User: How can a small protein grip a surface where greasy side chains lie among charged ones, covering the former without stranding the latter? My target is a bacterial CoA-transferase, and my binder has 65 residues.

Target: MSYSDAELLTVMAARRLDDGTAVFAGVGIPLLAAILARHTHAPRLMIVVEGGIFDPEVLPGRLPISTNEMRVAHRALMLTGITDTFLYAQRGFLDVGFIGGAQVDRFGNVNSSVIGPYDHPKVRLPGSGGANDIISLCREVIVVTTHEARRFVPRVDFITSPGFVDGGDSRKAAGLHFGKVSGVVTNLGIMGFDERTRTMRLEAVHPGVTAEMVQQATGFELPAPDVVPTTDPPTAAELDLLRSLDPDRRLLR

Starting binder: SYERMLRIKREFFEMVRRAKRDKEFQRRQGISDKKLERFLEFSAFKAKKYGFDELLREILEVMRE

Predicted structure:
Amino acid sequence: MSYSDAELLTVMAARRLDDGTAVFAGVGIPLLAAILARHTHAPRLMIVVEGGIFDPEVLPGRLPISTNEMRVAHRALMLTGITDTFLYAQRGFLDVGFIGGAQVDRFGNVNSSVIGPYDHPKVRLPGSGGANDIISLCREVIVVTTHEARRFVPRVDFITSPGFVDGGDSRKAAGLHFGKVSGVVTNLGIMGFDERTRTMRLEAVHPGVTAEMVQQATGFELPAPDVVPTTDPPTAAELDLLRSLDPDRRLLR
Amino acid sequence: SYERMLRIKREFFEMVRRAKRDKEFQRRQGISDKKLERFLEFSAFKAKKYGFDELLREILEVMRE
Repeated sequence: MSYSDAELLTVMAARRLDDGTAVFAGVGIPLLAAILARHTHAPRLMIVVEGGIFDPEVLPGRLPISTNEMRVAHRALMLTGITDTFLYAQRGFLDVGFIGGAQVDRFGNVNSSVIGPYDHPKVRLPGSGGANDIISLCREVIVVTTHEARRFVPRVDFITSPGFVDGGDSRKAAGLHFGKVSGVVTNLGIMGFDERTRTMRLEAVHPGVTAEMVQQATGFELPAPDVVPTTDPPTAAELDLLRSLDPDRRLLR
Repeated sequence: SYERMLRIKREFFEMVRRAKRDKEFQRRQGISDKKLERFLEFSAFKAKKYGFDELLREILEVMRE
């Protein structure tokens, strides 16, 4: 049974979501993962999309690729003021926040903006504060992204979503007592964070991937256990459903 | 702060009540009766799940209005 990297990433992200929870997701793979979960193992999952969209209806062949495309397509269904007000009033309403980014470092800090070449980075893009505020209200944050050495760096150029900051107890020392970065899901495997140092470590690889392959795609030393578990591959049911949601393979290439 | 959180919560419930009684306001907020009802039902479920009894009572009260 064959599947693309995007299909694999989408399935693995979806499996992180539990029934009866609320997830915050940006458009793209994170949104598709949330929709897959709602149509498989998490029928009561509540989906909140970046931009204040609550419980979007996504029809086959109409999957938005960007926040702007989603706003245009679903303007009449957006819950802007009321949804945002409630989310700020009730920290922890969102169980999981999916975040992707241009960079992820060994402490799980995320830079969601790419501002030119690595040697001449730009400052963060304007207007990103709203999504970052909502992510800070999530009980846990899961990074969902493709695994490339340029993306997995020793330190991000700029922190748009704080992970464990400088490791150890530094997140608590910075006054960030709520929430945590609980994991990183990529097309190569699943990473977590050491309980003491708060540095990223490999927890599992996907079928056909070795720990050495993950290390080669990571720009810092990535500790692994002596025996690294292998995740279960996507099922035919999961793949069939994904392909019905994105029949033109706009996201699932 | 606790006081800011209470003010925001009060504003949320006022906006919900306005949306229920004023369809032009509801439309300007980009919501529908069905979406508002579903949001309140899920919010009540979460409040019950986490033992937020006062919040649950407030949500149920607004839903009956």

Expert: It needs nonpolar packing edged by polar partners. All structures and binding effects here come from computation, not experiment. Each round is compared with the baseline, the best design so far.

User: Consider p.Glu11Ser, p.Arg38Tyr, p.Lys46Arg and p.Tyr50Thr. Do they raise, lower or preserve binding?

Expert: They lower predicted binding, and no reliable pose emerges. In the baseline, binder Glu11 in helix 1 grazes target Thr85. In helix 3, binder Arg38 forms a salt bridge with target Asp55, while Lys46 and Tyr50 engage target Asp95. Disturbing partners of both acids may be costly.

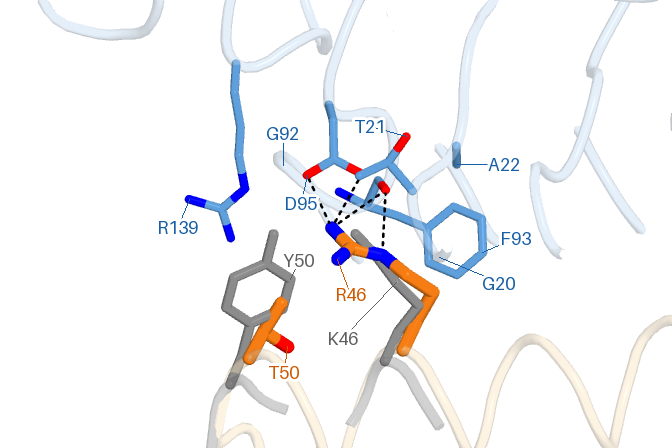
Mutations p.Lys46Arg and p.Tyr50Thr near target Asp95 and Arg139, with old side chains gray, new ones orange and target residues blue. Throughout, dashed lines are the polar contacts of just the one model drawn; some don't hold up in repeat predictions, and the text doesn't count them.

User: Does p.Phe39Tyr with p.Phe42Leu, p.Phe45Asp and p.Lys46Pro make a better binder?

Expert: No, a poorer one is predicted, with uncertain placement. These helix 3 phenylalanines cover target Phe54, Phe86, Met46, Phe93 and Gly20. The replacements reduce nonpolar surface, and proline probably distorts the helix.

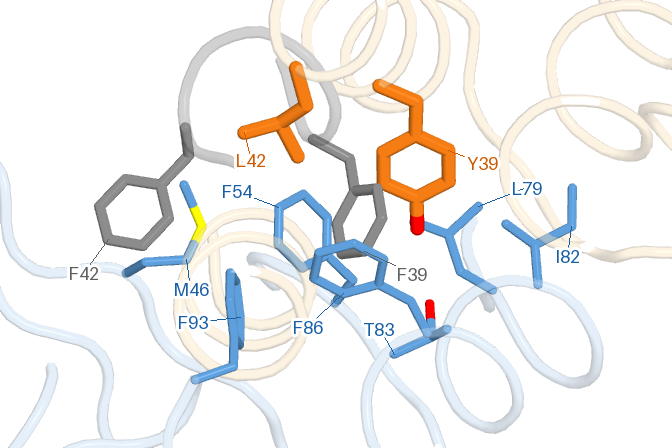
Mutations p.Phe39Tyr and p.Phe42Leu, overlaid on the baseline pose, near target Met46, Phe54 and Phe86.

User: Classify p.Lys46Gly with p.Leu55Phe: enhancing, neutral or detrimental?

Expert: Detrimental in the model, which finds no convincing pose. Glycine cannot reproduce lysine's salt bridge to target Asp95 or its packing against Phe93. Binder Leu55, in helix 4, rests on target Gln90, where a ring might also fit badly.

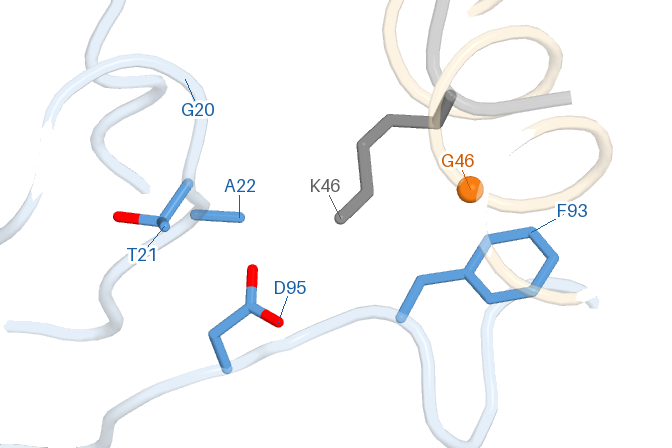
Mutation p.Lys46Gly near target Phe93 and Asp95.

User: Claim: a variant with p.Met15Pro, p.Gln29Asn, p.Lys46Leu and p.Phe52Thr binds about as well as the baseline. True or false?

Expert: False; it is predicted to bind worse, without a settled pose. Binder Met15 covers target Ile82, Gln29 in helix 2 brushes the same region, and loop residue Phe52 meets target Gln90. Proline may disrupt helix 1, and leucine cannot pair with target Asp95.

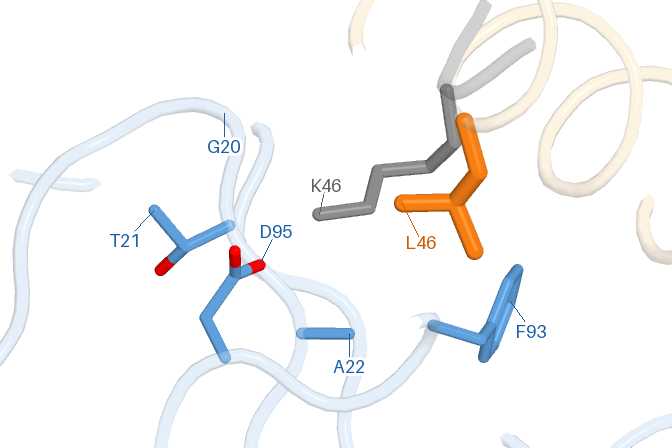
Mutation p.Lys46Leu, overlaid on the baseline pose, near target Phe93 and Asp95.

User: True or false: p.Ile8Leu, p.Lys35Phe, p.Phe42His and p.Leu55Phe together change binding very little.

Expert: False; computed binding deteriorates, and the pose is doubtful. Binder Ile8 in helix 1 contacts target Tyr88, and Lys35 in helix 3 hydrogen-bonds to target Asp55's backbone. Phenylalanine's side chain cannot make that bond, and histidine at 42 brings polarity to a greasy patch.

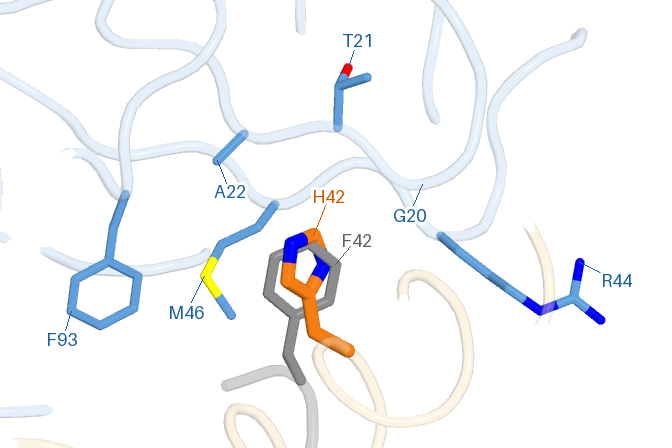
Mutation p.Phe42His near target Ala22, Met46 and Phe93.

User: Does the variant with p.Gly30Asp and p.Phe42Glu hold on more tightly?

Expert: Seemingly not; its predicted grip loosens, with no dependable pose. Binder Gly30, in a loop, only skims target Leu79. The likelier problem is position 42, where a charge would face target Ala22, Met46 and Phe93.

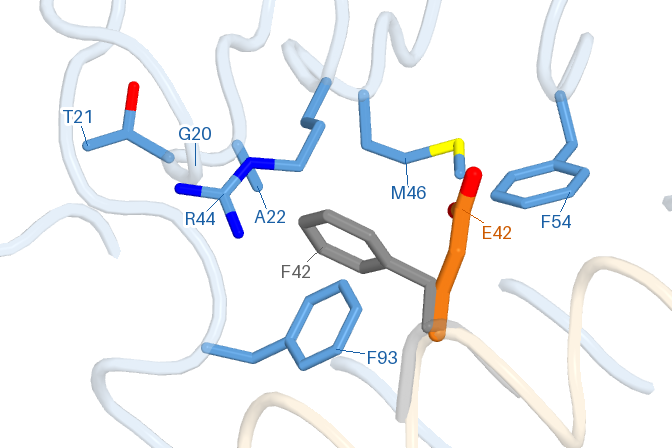
Mutation p.Phe42Glu, overlaid on the baseline pose, near target Ala22, Met46 and Phe93.

User: What do p.Phe39Met, p.Ser43Ala, p.Phe45His and p.Leu60Glu do to binding?

Expert: They lower it in the prediction, leaving placement unresolved. Binder Phe39 and Ser43 both contact target Phe86, and Phe45 covers Gly20. Leu60 in helix 4 has no lasting target contact, so glutamate there might affect the binder's own fold. The effects cannot be separated.

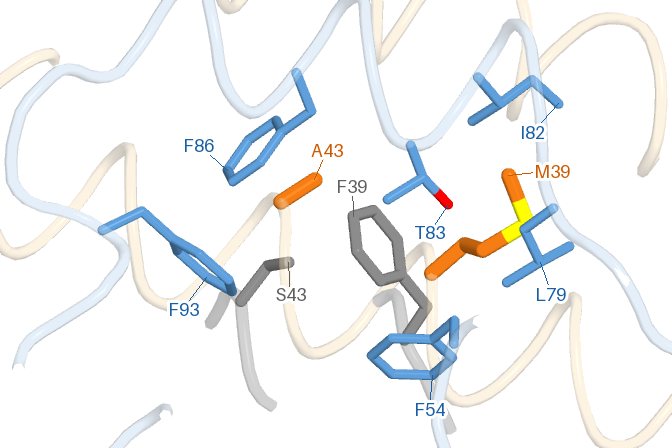
Mutations p.Phe39Met and p.Ser43Ala, overlaid on the baseline pose, near target Phe54 and Phe86.

User: Is the version with p.Ala19Asp and p.Lys49Arg a better binder?

Expert: No, it is predicted to be poorer and has no trustworthy pose. Binder Ala19 in helix 1 just reaches target Ile82, and Lys49 in helix 3 skims Gly20 and Thr21. Such faint contacts do not explain the loss.

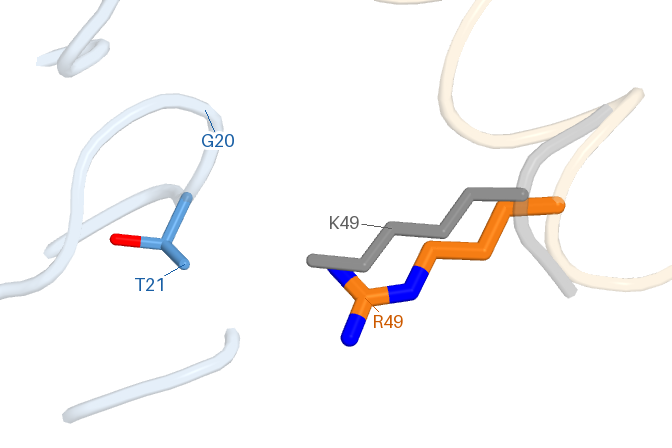
Mutation p.Lys49Arg near target Gly20 and Thr21.

User: How would you classify p.Ser1Gly with p.Glu11Ser, p.Met15Ile and p.Phe39Met?

Expert: Strongly enhancing, by prediction, and this becomes the baseline. The binder shifts on the target. Position 11 goes from grazing target Thr85 to packing against Gln90, position 15 moves from Gly81 and Ile82 to Phe86, and position 39 leaves Phe54, Thr83 and Phe86 for Met46. Position 1 stays clear. Binder Arg4 gains a hydrogen bond to target Arg91's backbone, despite their like charges.

Smaller side chains at 11 and 39 may permit this seating. Both mutations also appear in earlier losing combinations, however, so context matters and none earns individual credit.

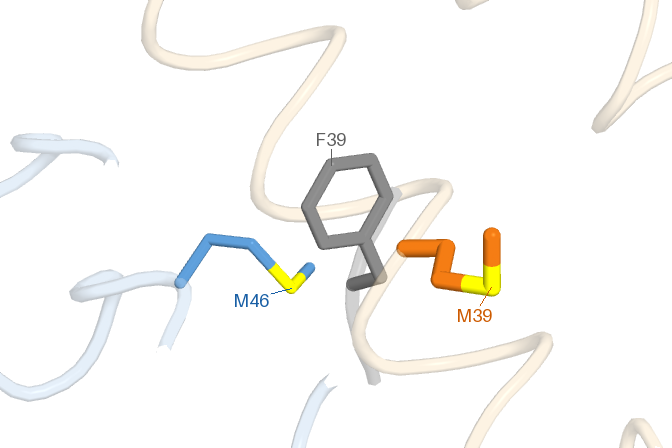
Mutation p.Phe39Met beside target Met46, with the old binder overlaid on the new pose.

User: Claim: adding p.Arg4His and p.Lys46Leu leaves binding about equal. True or false?

Expert: False; predicted binding is far worse, with no credible pose. Histidine may be too short for Arg4's bond from helix 1 to target Arg91. Leucine forfeits Lys46's salt bridge to target Asp95 and its side chain's ability to hydrogen-bond, which in this pose involves Gly20's backbone.

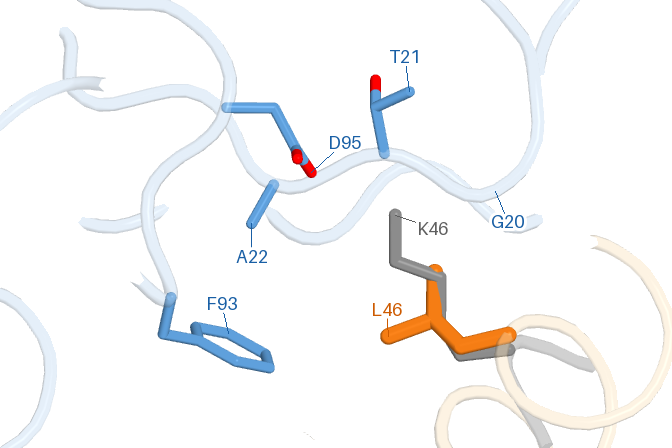
Mutation p.Lys46Leu near target Gly20 and Asp95.

User: True or false: p.Lys9His with p.Arg17Lys changes binding very little.

Expert: False; modelled binding improves, and both mutations join the baseline. Both sit in helix 1. Lys9 hardly reaches target Phe93, whereas histidine packs against it, although binder Lys35 loses its packing on target Phe54. Position 17 has no stable contact before or after, so the new ring contact is the plausible, though not isolated, cause.

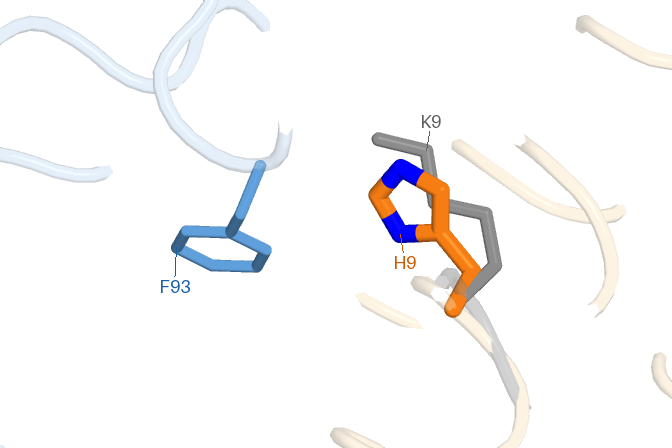
Mutation p.Lys9His beside target Phe93.

User: Does the variant with p.His9Asp and p.Lys46Gln grip more tightly?

Expert: Seemingly not; its predicted grip loosens greatly. Aspartate loses the contact with target Phe93. Glutamine merely brushes target Gly20, giving up both the backbone hydrogen bond and the Asp95 salt bridge. This suggests that polarity alone cannot replace lysine's charge and reach.

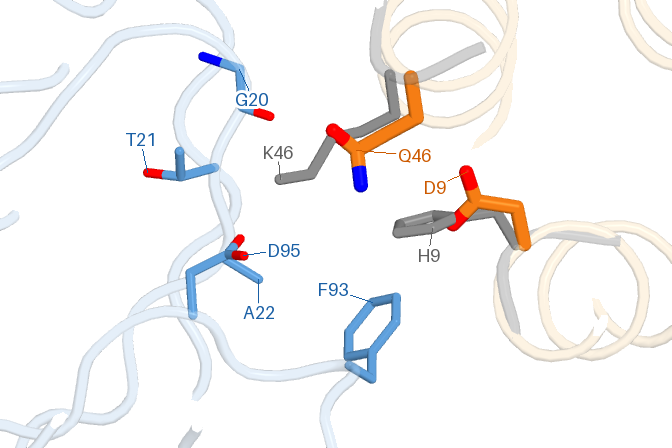
Mutations p.Lys46Gln and p.His9Asp near target Gly20, Phe93 and Asp95.

User: Consider p.Ile8Met, p.Phe12Ile, p.Phe45Tyr and p.Lys49Arg. Does binding rise, fall or hold?

Expert: It falls sharply in the model, and the pose becomes unreliable. Binder Phe12 in helix 1 nestles among target Phe54, Phe86 and Phe93, a cluster isoleucine may underfill. Ile8 covers target Gln90, Gly92 and Phe93, and Phe45 covers Asp19, Gly20 and Arg44, so either change could contribute. Lys49 has no persistent contact.

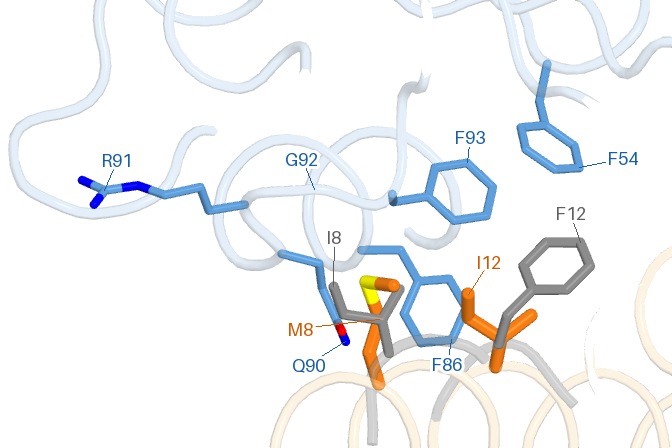
Mutations p.Ile8Met and p.Phe12Ile near target Phe54, Phe86 and Phe93.

User: Is the binder better with p.Arg38Asn and p.Phe42Trp?

Expert: No, it is predicted to be much poorer, with no clear placement. Binder Arg38 pairs with target Asp55 despite lying near the target's own Arg38, and short, neutral asparagine cannot make that salt bridge. Tryptophan may crowd the space Phe42 fills against target Gly20, Ala22, Met46 and Phe93.

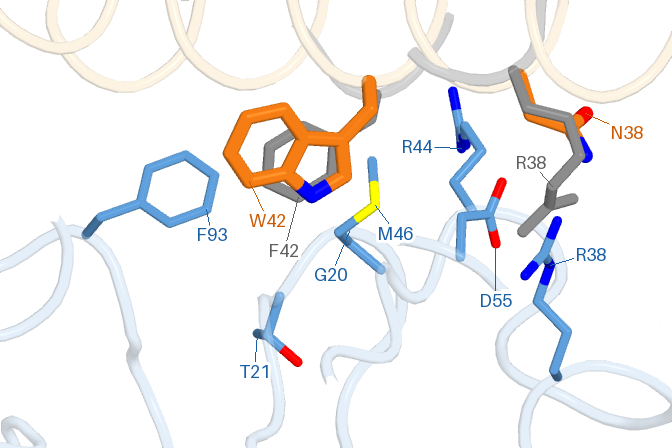
Mutations p.Phe42Trp and p.Arg38Asn near target Met46, Asp55 and Phe93.

User: Classify p.Arg7Met with p.Ile8Ala, p.Gln29Leu and p.Met39Leu.

Expert: Strongly detrimental, as computed. Alanine keeps target Phe93 but loses Gln90 and Gly92, and binder Arg4 loses its backbone bond to target Arg91. Leu39 still meets target Met46, while positions 7 and 29 remain marginal. Thinner packing along helix 1 is a reasonable suspect.

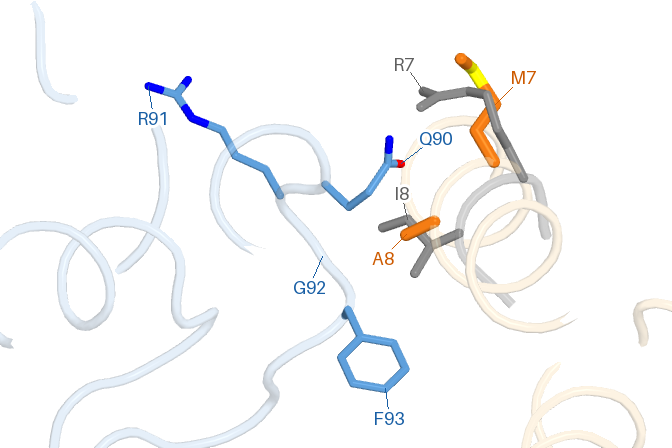
Mutations p.Ile8Ala and p.Arg7Met near target Gln90, Gly92 and Phe93.

User: Claim: the variant with p.Met5Leu, p.Ile8Thr, p.Gly30Phe and p.Phe45Val matches the baseline. True or false?

Expert: False; it is expected to bind worse. The pose shifts, with binder Leu5 now packing against target Gly92 and Phe30 against Arg75. However, position 8 trades target Gln90 and Gly92 for Arg91, and Val45 loses Asp19. Binder Arg4's hydrogen bond and Ser11's packing also disappear, and the new contacts apparently do not compensate.

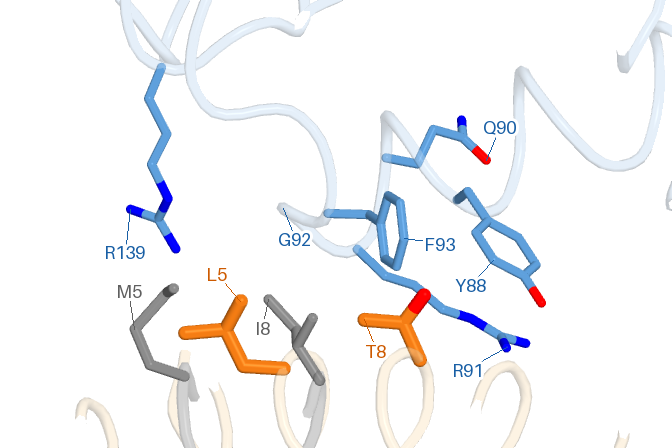
Mutations p.Ile8Thr and p.Met5Leu near target Arg91, Gly92 and Phe93.

User: True or false: p.Arg4Trp with p.Ile8Met changes binding very little.

Expert: False; predicted binding deteriorates greatly. Methionine keeps isoleucine's target partners, but tryptophan only grazes target Ala89 and Arg91, losing the backbone hydrogen bond. Binder Ser11 also leaves target Gln90. That points toward position 4, without clearing methionine.

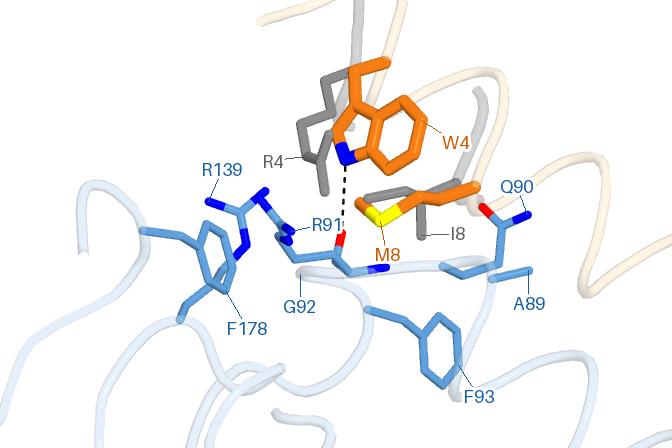
Mutations p.Ile8Met and p.Arg4Trp near target Gln90, Arg91 and Phe93.

User: Which design is best overall, and what does this target want?

Expert: The best carries p.Ser1Gly, p.Lys9His, p.Glu11Ser, p.Met15Ile, p.Arg17Lys and p.Phe39Met. Its interface is confidently modelled, and it is predicted to bind far better than the start.

Final binder: GYERMLRIHRSFFEIVKRAKRDKEFQRRQGISDKKLERMLEFSAFKAKKYGFDELLREILEVMRE

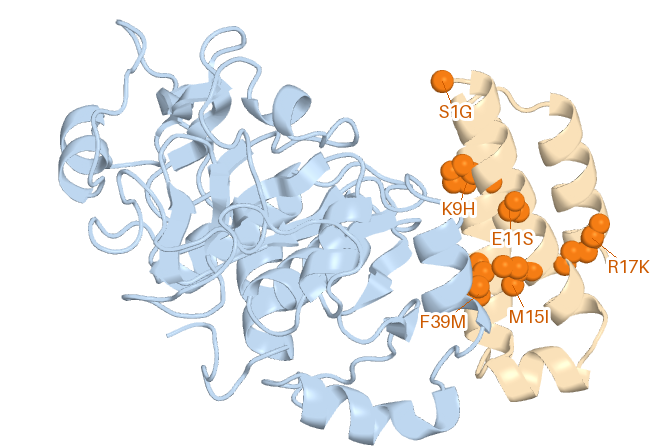
The final complex, with the target pale blue, the binder pale orange and side chains differing from the start as orange spheres.

The predictions favor a nonpolar center built from binder helices 1 and 3. Phe12 and Phe42 face the target's phenylalanines and Met46, supported by Ile8, Ile15 and flexible Met39, with Phe45 at the edge. A ring at 9 meets target Phe93, and small Ser11 fits against Gln90.

Around that center, they favor long, positive side chains: binder Arg4 for target Arg91's backbone, Lys35 for Phe54's backbone, Arg38 for Asp55, and Lys46 for Asp95 and Gly20's backbone.

They disfavor replacing those polar anchors, shrinking position 8, swapping the rings at 12 or 42, putting acids against the greasy patch and placing proline within helices. Because every round combines mutations, these preferences for individual positions remain inferences.